# Side-chain substitutions in an antibody Fv modelled against a very-short-patch-repair endonuclease

The target was the very-short-patch-repair endonuclease of Saccharopolyspora.

Target sequence: MDGRAESIPESVLRVELNLRGLDPTSQLEVFAEGRFIARVDLAFPAERVAVEYDGHWHAGPEQFRRDEARRLRLNESGWIVIVVTNKHMQTSIDHVVSSIHEALTHRRNGSFN

Starting Fv, numbered sequentially along each chain: VH: QVQLVQSGAEVKKPGSSVKVSCKASGGSLSNDYVSWVRQAPGQGLEWMGWIFPFYGVPNYAQKFQGRVIITADESSNTAYMELNSLKSEDTAVYYCAKYDPEKINLLIYLDRHIFNIWGQGTMVTVSS VL: DIVLTQTPLSLPVSLGDQASISCRSSQSVLKGNGYNYLHWYLQKPGQSPKLLIYKASNRFSGVPDRFSGSGSGTDFTLKISRVEAEDLGVYFCSQNYDPDLVTFGAGTKLELK

Here is the predicted structure of the unmutated complex.
């Protein structure tokens, strides 16, 4: 399973988030109505916000389609899914952090009611 | 920022095919969805499908399944829409459109299908 | 398919009027993640559509604050507090609740009396 262990880019992302005062849970398994939905790279479980690293190395069209289906299932289960690319990691980490804060704020303010 | 420039107007006969190009400048198409939307004269907008260029994965609206082919060429930063077996009702302006995350300030997965950048449109006329 | 019904189809106004345009969806576009995937575009004569409002109520960058969007689930409204000449054109609502099935409303033409 390609997402079972935290990859090096996922660890870097987690550390970058930690440095900015965010403390996600790694490799969280998400269930809805007793059914396994997905394992997410980084999560804020109370707010149901997932942060996933989308690396392009060994990934192909089949993996892309599976990731699309998985992310849709997460959305239907009440999760906000933020997708981070290698480019975001290298040049736009503040944009990633801003997106996470906005999603967390949205959840904490009850706007999703 | 990112700009989308499309190929010029075309006049086609029924039964033929057309291939419209959409070239990006000021940014890469590779990691964003590119959609094609058409508008017949005096009519509304009709979504045709999208492609994710990096993986080369298209998805088509059911109405166009089997007649449309959406592709992308990363080396030229260009997406293409080919529509086959043209009919007079295919006369329309064809647009490419995409999401630019720098303007919406969220990296939420589904927000990546919001069209905040549009090409100028390509008129395709199908007539005998 | 999610059908979007706009009313009115034609809205004659005088400059300075308040304008209100409705979009009703055949099924809810409120995603499990708490967001409404309903957007508003303006198409001026001879131009491509331009995004005005995304996710029901968020003004896109550069859109004047006289534009506002509201609603949730199936019923949505775009309001213009004081119509200006550059606001004339056709307004479309659009949904991407299912990203594989994007649809648009038929449009509302905002025009001078």
């Amino acid at each position: 399973m390609d997402g079972r262990a935290e990859s090096i880019p996922e660890s870097v992302l987690r550390v970058e988030l930690n440095l900015r005062g965010l403390d996600p849970t790694s490799q969280l398994e998400v269930f809805a109505e007793g059914r396994f939905i997905a394992r997410v790279d980084l999560a804020f479980p109370a707010e149901r916000v997932a942060v996933e690293y989308d690396g392009h190395w060994h990934a192909g069209p089949e993996q892309f389609r599976r990731d699309e289906a998985r992310r849709l299932r997460l959305n239907e289960s009440g999760w906000i899914v933020i997708v981070v690319t290698n480019k975001h990691m290298q040049t736009s980490i503040d944009h990633v952090v801003s997106s996470i804060h906005e999603a967390l704020t949205h959840r904490r303010n009850g706007s999703f009611n | 920022q990112v700009q989308l420039v499309q190929s010029g107007a075309e006049v086609k006969k029924p039964g033929s095919s057309v291939k419209v190009s959409c070239k990006a400048s000021g940014g890469s198409l590779s990691n964003d969805y590119v959609s094609w939307v058409r508008q017949a004269p005096g009519q509304g907008l009709e979504w045709m499908g999208w492609i994710f260029p990096f993986y080369g994965v298209p998805n088509y609206a059911q109405k166009f399944q089997g007649r449309v082919i959406i592709t992308a060429d990363e080396s030229s930063n260009t997406a293409y829409m080919e529509l086959n077996s043209l009919k007079s009702e295919d006369t329309a302006v064809y647009y490419c459109a995409k999401y630019d995350p720098e303007k919406i300030n969220l990296l939420i997965y589904l927000d990546r299908h919001i069209f905040n950048i549009w090409g100028q449109g390509t008129m395709v006329t199908v007539s005998s | 398919d999610i059908v979007l019904t706009q009313t009115p189809l034609s809205l004659p106004v005088s400059l300075g009027d308040q304008a209100s345009i409705s979009c009703r969806s055949s099924q809810s576009v409120l995603k499990g993640n708490g967001y409404n995937y309903l957007h508003w575009y303006l198409q001026k004569p001879g131009q491509s559509p331009k995004l005005l409002i995304y996710k029901a109520s968020n003004r896109f960058s550069g859109v004047p604050d006289r534009f506002s969007g509201s609603g949730s689930g199936t019923d949505f409204t775009l309001k213009i507090s004081r119509v200006e000449a550059e606001d004339l054109g056709v307004y479309f609502c659009s949904q991407n609740y299912d990203p594989d099935l994007v649809t648009f409303g038929a449009g509302t033409k905002l025009e001078l009396k």

All structures and binding outcomes described here were computed, and none rests on an experimental measurement.

## 1. Heavy N105Q + light Y35W

Heavy N105, in CDR-H3, grazed target H95, S98, S99 and E102, while light Y35, in CDR-L1, rested against target I80 and H106. Relative to the parent sequence, here the starting Fv, the predicted outcome was a wash, and neither substitution was kept. Q105 formed backbone hydrogen bonds with target H95 and S99, and W35 kept the tyrosine's partners. Light N33 traded a backbone bond with target N75 for one with H106, so the interface may have been rearranged more than reinforced.

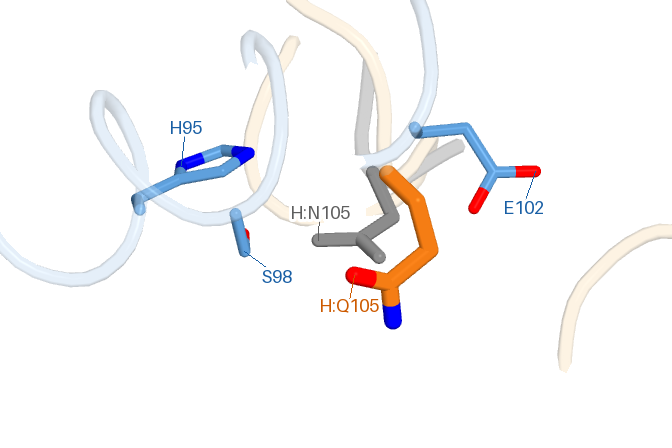
Heavy N105Q beside target H95, S98 and E102, with the old side chain gray, the new one orange and target residues blue. Throughout, dashed lines are the polar contacts of just the one model drawn; some don't hold up in repeat predictions, and the text doesn't count them.

## 2. Light G32A + Y35F

Light G32, in CDR-L1, only brushed target N75, E76 and G78, and light Y35 lay against I80 and H106. In this variant the modelled interaction was preserved, and the parent sequence stood. A32 reached target E76, but light K31 and N33 lost contacts with target N75. F35 retained both partners, suggesting that the tyrosine hydroxyl was dispensable.

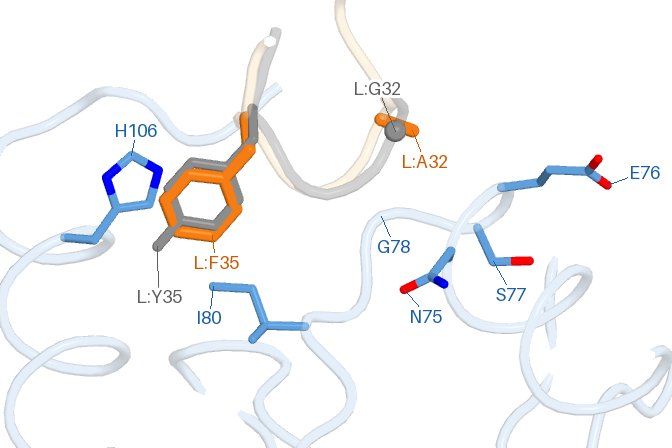
Light Y35F and G32A with target N75, E76, G78, I80 and H106.

## 3. Heavy F52L + P101T

Heavy F52, in CDR-H2, leaned on target F64, and heavy P101, in CDR-H3, had a glancing contact with H95. According to the structural model, the pair left binding unaffected, and it was set aside. L52 still met target F64, while T101 remained at the fringe of H88 and H95. An aliphatic side chain apparently could cover F64 in place of a ring.

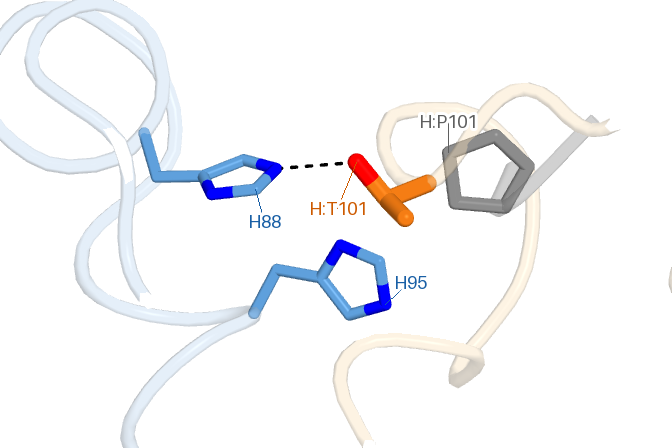
Heavy P101T near target H88 and H95.

## 4. Heavy F54I + light G32A

Heavy F54, in CDR-H2, had no persistent partner, and light G32 skimmed target N75, E76 and G78. Predicted affinity held steady, leaving the parent sequence unchanged. I54 found target W57 and A32 again met E76. These additions may have been offset by lost contacts between heavy L106 and target S99 and between CDR-L1 and target N75.

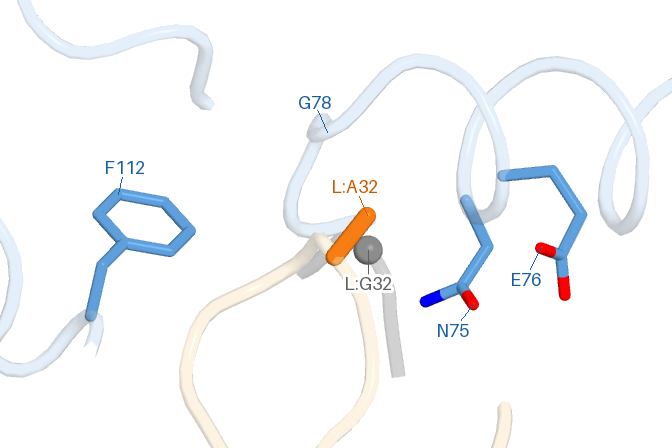
Light G32A with target N75, E76, G78 and F112.

## 5. Heavy Y33D

Heavy Y33, in CDR-H1, lay against F64 and hydrogen-bonded to E68, both on one target helix. The variant was expected to bind less avidly than the parent sequence and was discarded. D33 made no lasting contact. Aspartate was probably too short to replace either interaction, and it brought a negative charge toward the acidic target E68.

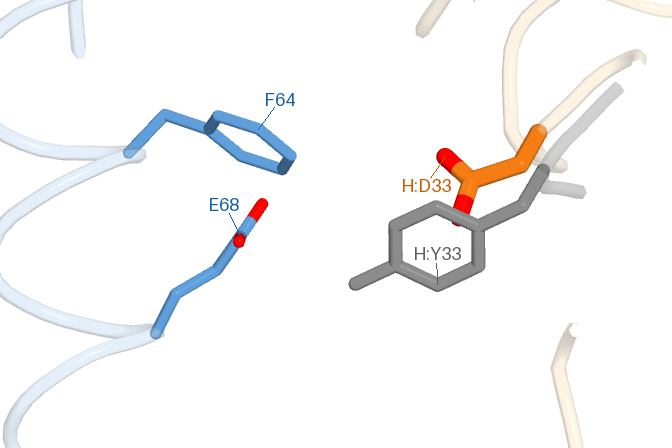
Heavy Y33D facing target F64 and E68.

## 6. Heavy Y109W + light Y35L

Heavy Y109, in CDR-H3, sat among target E68, R71, L72, V81 and V83, hydrogen-bonding to E68 and pairing backbones with V81. Light Y35 touched target I80 and H106. With both substitutions in place, the target was predicted to be engaged better, and the variant became the parent sequence.

W109 kept the backbone pairing and most of the same neighbours, although the E68 hydrogen bond was absent from this model. L35 shifted to target F112, and light N33 gained contacts with target G78 and W79. The larger indole may have filled the space between helix and strand more fully, but neither substitution was tested alone.

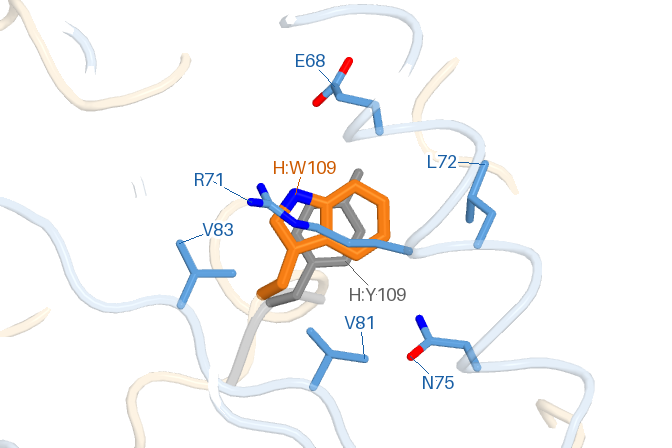
Heavy Y109W among target E68, R71, L72, N75, V81 and V83.

## 7. Heavy Y55W

Heavy Y55, in CDR-H2, covered target H56, A59, G60 and F64. The computed outcome against the new parent sequence was neutral, and the substitution was not adopted. W55 extended the contact to target P61, while light L35 lost F112. This loop surface seemed to accept a larger ring without rewarding it in this background.

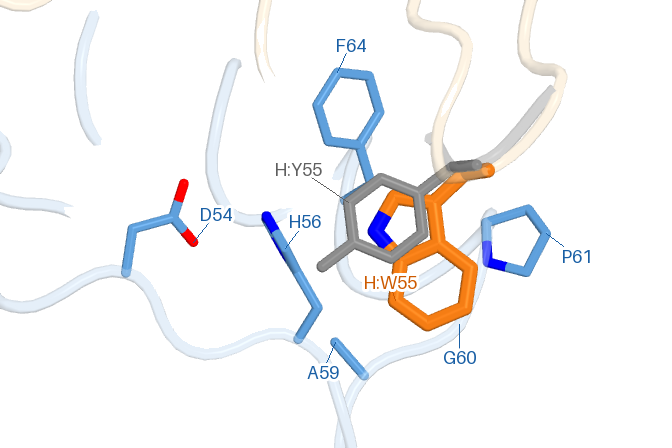
Heavy Y55W over target H56, A59, G60, P61 and F64.

## 8. Heavy F54H + light P99F

Heavy F54 now touched target H56, and light P99, in CDR-L3, touched L72. The modelled interaction was weakened, so the pair was dropped. H54 met target W57 and hydrogen-bonded to its backbone, and F99 stayed on L72. However, heavy N31, Y33 and W50 lost contacts with target H56, E68 and F64, respectively. Either substitution could have unsettled this part of the interface.

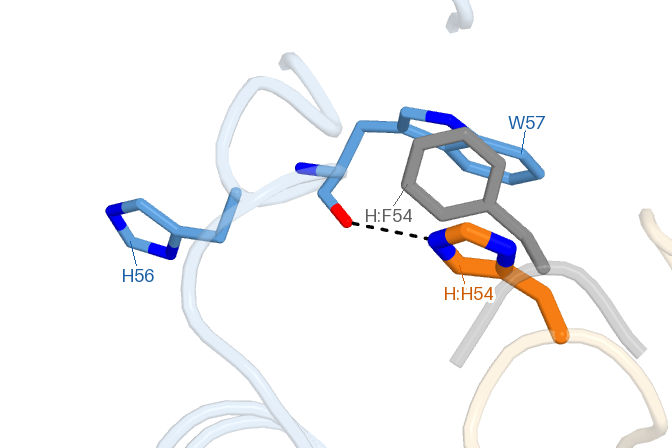
Heavy F54H beside target H56 and W57.

## 9. Light D100Q

Light D100, in CDR-L3, had no stable contact with the target. According to the model, D100Q increased binding, and it entered the parent sequence. Q100 reached target L72, light L35 returned to I80 and H106, and light N33 exchanged G78 and W79 for R107. A longer, neutral side chain plausibly suited the hydrophobic L72 and relieved repulsion from the nearby target E76.

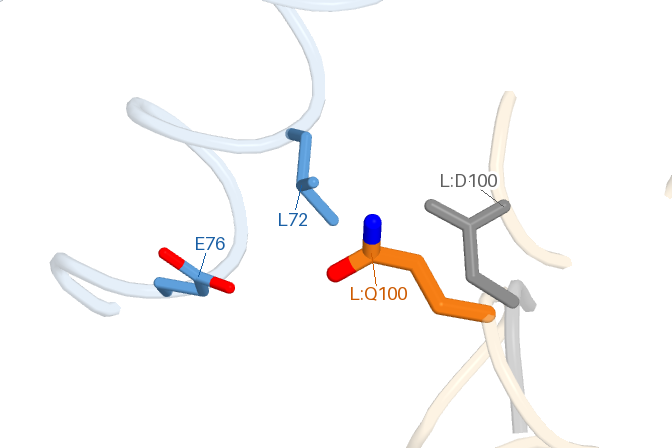
Light D100Q near target L72 and E76, with the old binder laid onto the new pose.

## 10. Heavy Y33N + I108L

Heavy Y33 lay against and hydrogen-bonded to target E68, while heavy I108, in CDR-H3, rested on the strand residue I80. Predicted affinity declined sharply, and the parent sequence was retained. N33 had no durable contact, and L108 only grazed target I80, V81 and I82. Because neutral asparagine lost contact just as aspartate had, reach probably mattered at heavy position 33, whatever the charge. The poorer fit of leucine may have deepened the loss, though its share was not isolated.

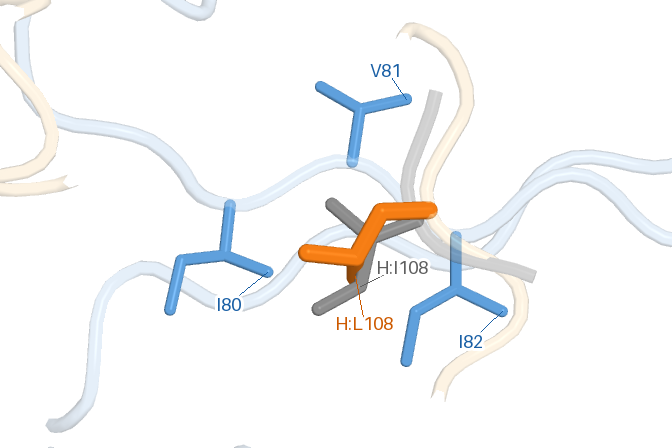
Heavy I108L along target I80, V81 and I82.

## 11. Light L30R + G34N

In CDR-L1, light L30 brushed target N113, and light G34 had no regular partner. The variant was expected to bind about as avidly as the parent sequence and was not taken forward. R30 held no contact and N34 merely skimmed target H106, consistent with both lying at the margin of the interface.

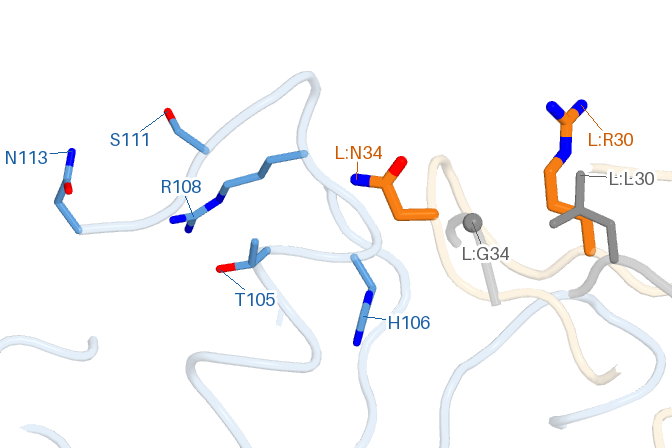
Light G34N and L30R near target T105, H106, R108, S111 and N113.

## 12. Heavy L107K + light G34P

Heavy L107, in CDR-H3, paired backbones with target V83 and nestled among H88, H95, V96 and S99. Light G34 lacked a partner. With these substitutions the target was engaged worse in the model, and both were rejected. K107 kept the backbone pairing but lost target H95. P34 reached target H106, while light N33 lost R107. A charge in a partly hydrophobic pocket was a likely cost, although proline may also have constrained CDR-L1.

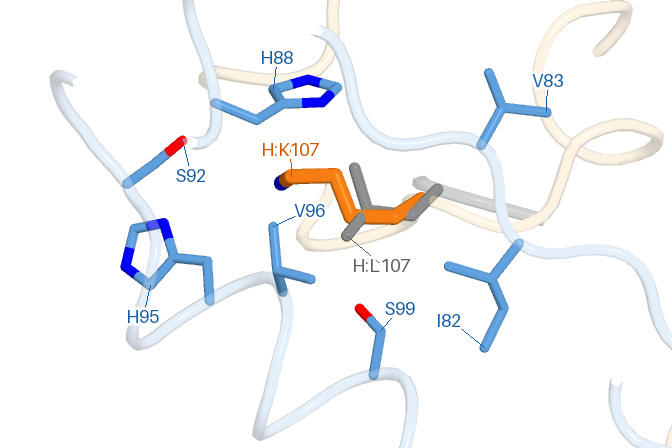
Heavy L107K among target V83, H88, H95, V96 and S99.

## 13. Heavy L107F + light P99T

Heavy L107 occupied the same pocket beside target V83, and light P99 lay against L72. The predicted outcome was a loss, so the parent sequence stayed. F107 preserved most of the leucine's contacts, meeting target S99 through a backbone hydrogen bond instead, whereas T99 only brushed E68 and L72. The pocket may have preferred the smaller leucine, but the looser hold on target L72 was an equally possible cause.

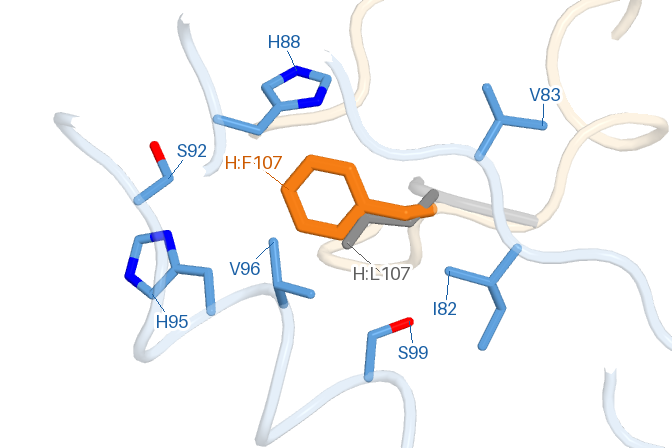
Heavy L107F among target V83, H88, H95, V96 and S99.

## 14. Heavy Y55W + light N33T

Heavy Y55 now hydrogen-bonded to target H56 and covered G60, P61 and F64. Light N33, in CDR-L1, touched target I80 and R107. The modelled interaction was strengthened, and the variant became the parent sequence.

W55 kept the hydrogen bond and spread onto target H56 and A59. T33 lay against target G78, W79 and I80 and made a backbone hydrogen bond with H106. Since Y55W alone had been neutral, the compact, partly nonpolar threonine was a plausible source of the gain. That earlier test lacked light D100Q, however, so the attribution remained uncertain.

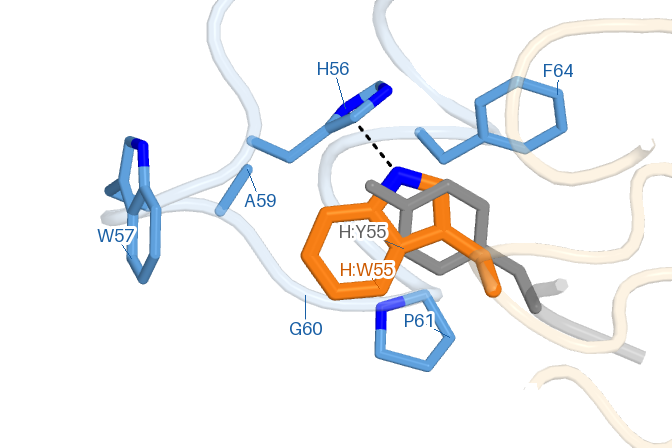
Heavy Y55W against target H56, W57, A59, G60, P61 and F64.

## 15. Heavy L106F

Heavy L106, in CDR-H3, rested on the target helix at S99 and E102. According to the model, L106F left binding essentially unchanged, and it was not kept. F106 contacted target H95 instead, apparently exchanging one patch of the helix for another of similar value.

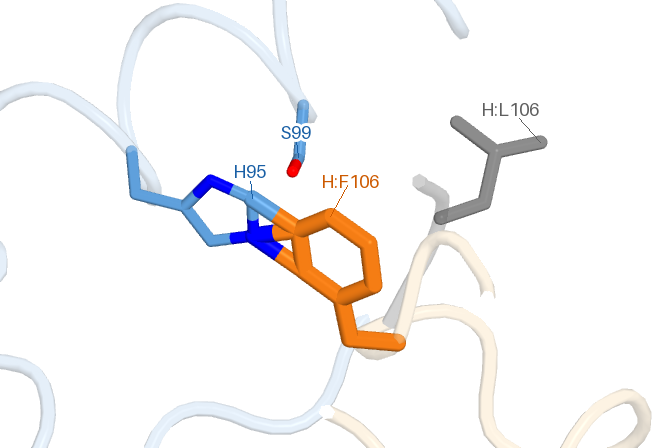
Heavy L106F near target H95 and S99, with the old binder laid onto the new pose.

## What the predictions favored

The best design came from round 14 and carried heavy Y55W + Y109W and light N33T + Y35L + D100Q. It was predicted to bind far better than the starting Fv, and its interface was modelled with confidence.

Final sequence: VH: QVQLVQSGAEVKKPGSSVKVSCKASGGSLSNDYVSWVRQAPGQGLEWMGWIFPFWGVPNYAQKFQGRVIITADESSNTAYMELNSLKSEDTAVYYCAKYDPEKINLLIWLDRHIFNIWGQGTMVTVSS VL: DIVLTQTPLSLPVSLGDQASISCRSSQSVLKGTGLNYLHWYLQKPGQSPKLLIYKASNRFSGVPDRFSGSGSGTDFTLKISRVEAEDLGVYFCSQNYDPQLVTFGAGTKLELK

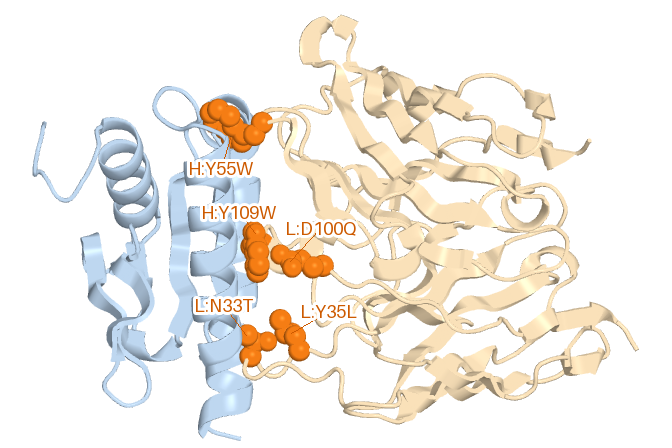
The final complex, with the target pale blue, the binder pale orange and side chains that differ from the start as orange spheres.

The predictions favored a hydrophobic CDR-H3 paired through its backbone with target V81 and V83. Leucine at heavy 107 occupied the pocket at target H88, H95 and V96, and isoleucine at heavy 108 covered I80. A large aromatic at heavy 109 lay against target R71 and L72, and in the final model this tryptophan also hydrogen-bonded to E68. Target F64 and E68 called for a long, hydrogen-bonding aromatic at heavy 33, while the loop from H56 to P61 accepted tyrosine or tryptophan at heavy 55.

On the light chain, the favored design placed a small threonine at position 33 against target G78 to I80, and position 35 tolerated several hydrophobic side chains near H106. Glutamine was preferred to aspartate at light 100, although its contact with target L72 did not persist in the final model.

The clearest change to avoid was a short polar residue at heavy 33. Replacements of heavy L107, heavy I108 and light P99 also accompanied predicted losses, but only in pairs, so the evidence against each was weaker. Extra contacts at the margins did not by themselves ensure better predicted binding.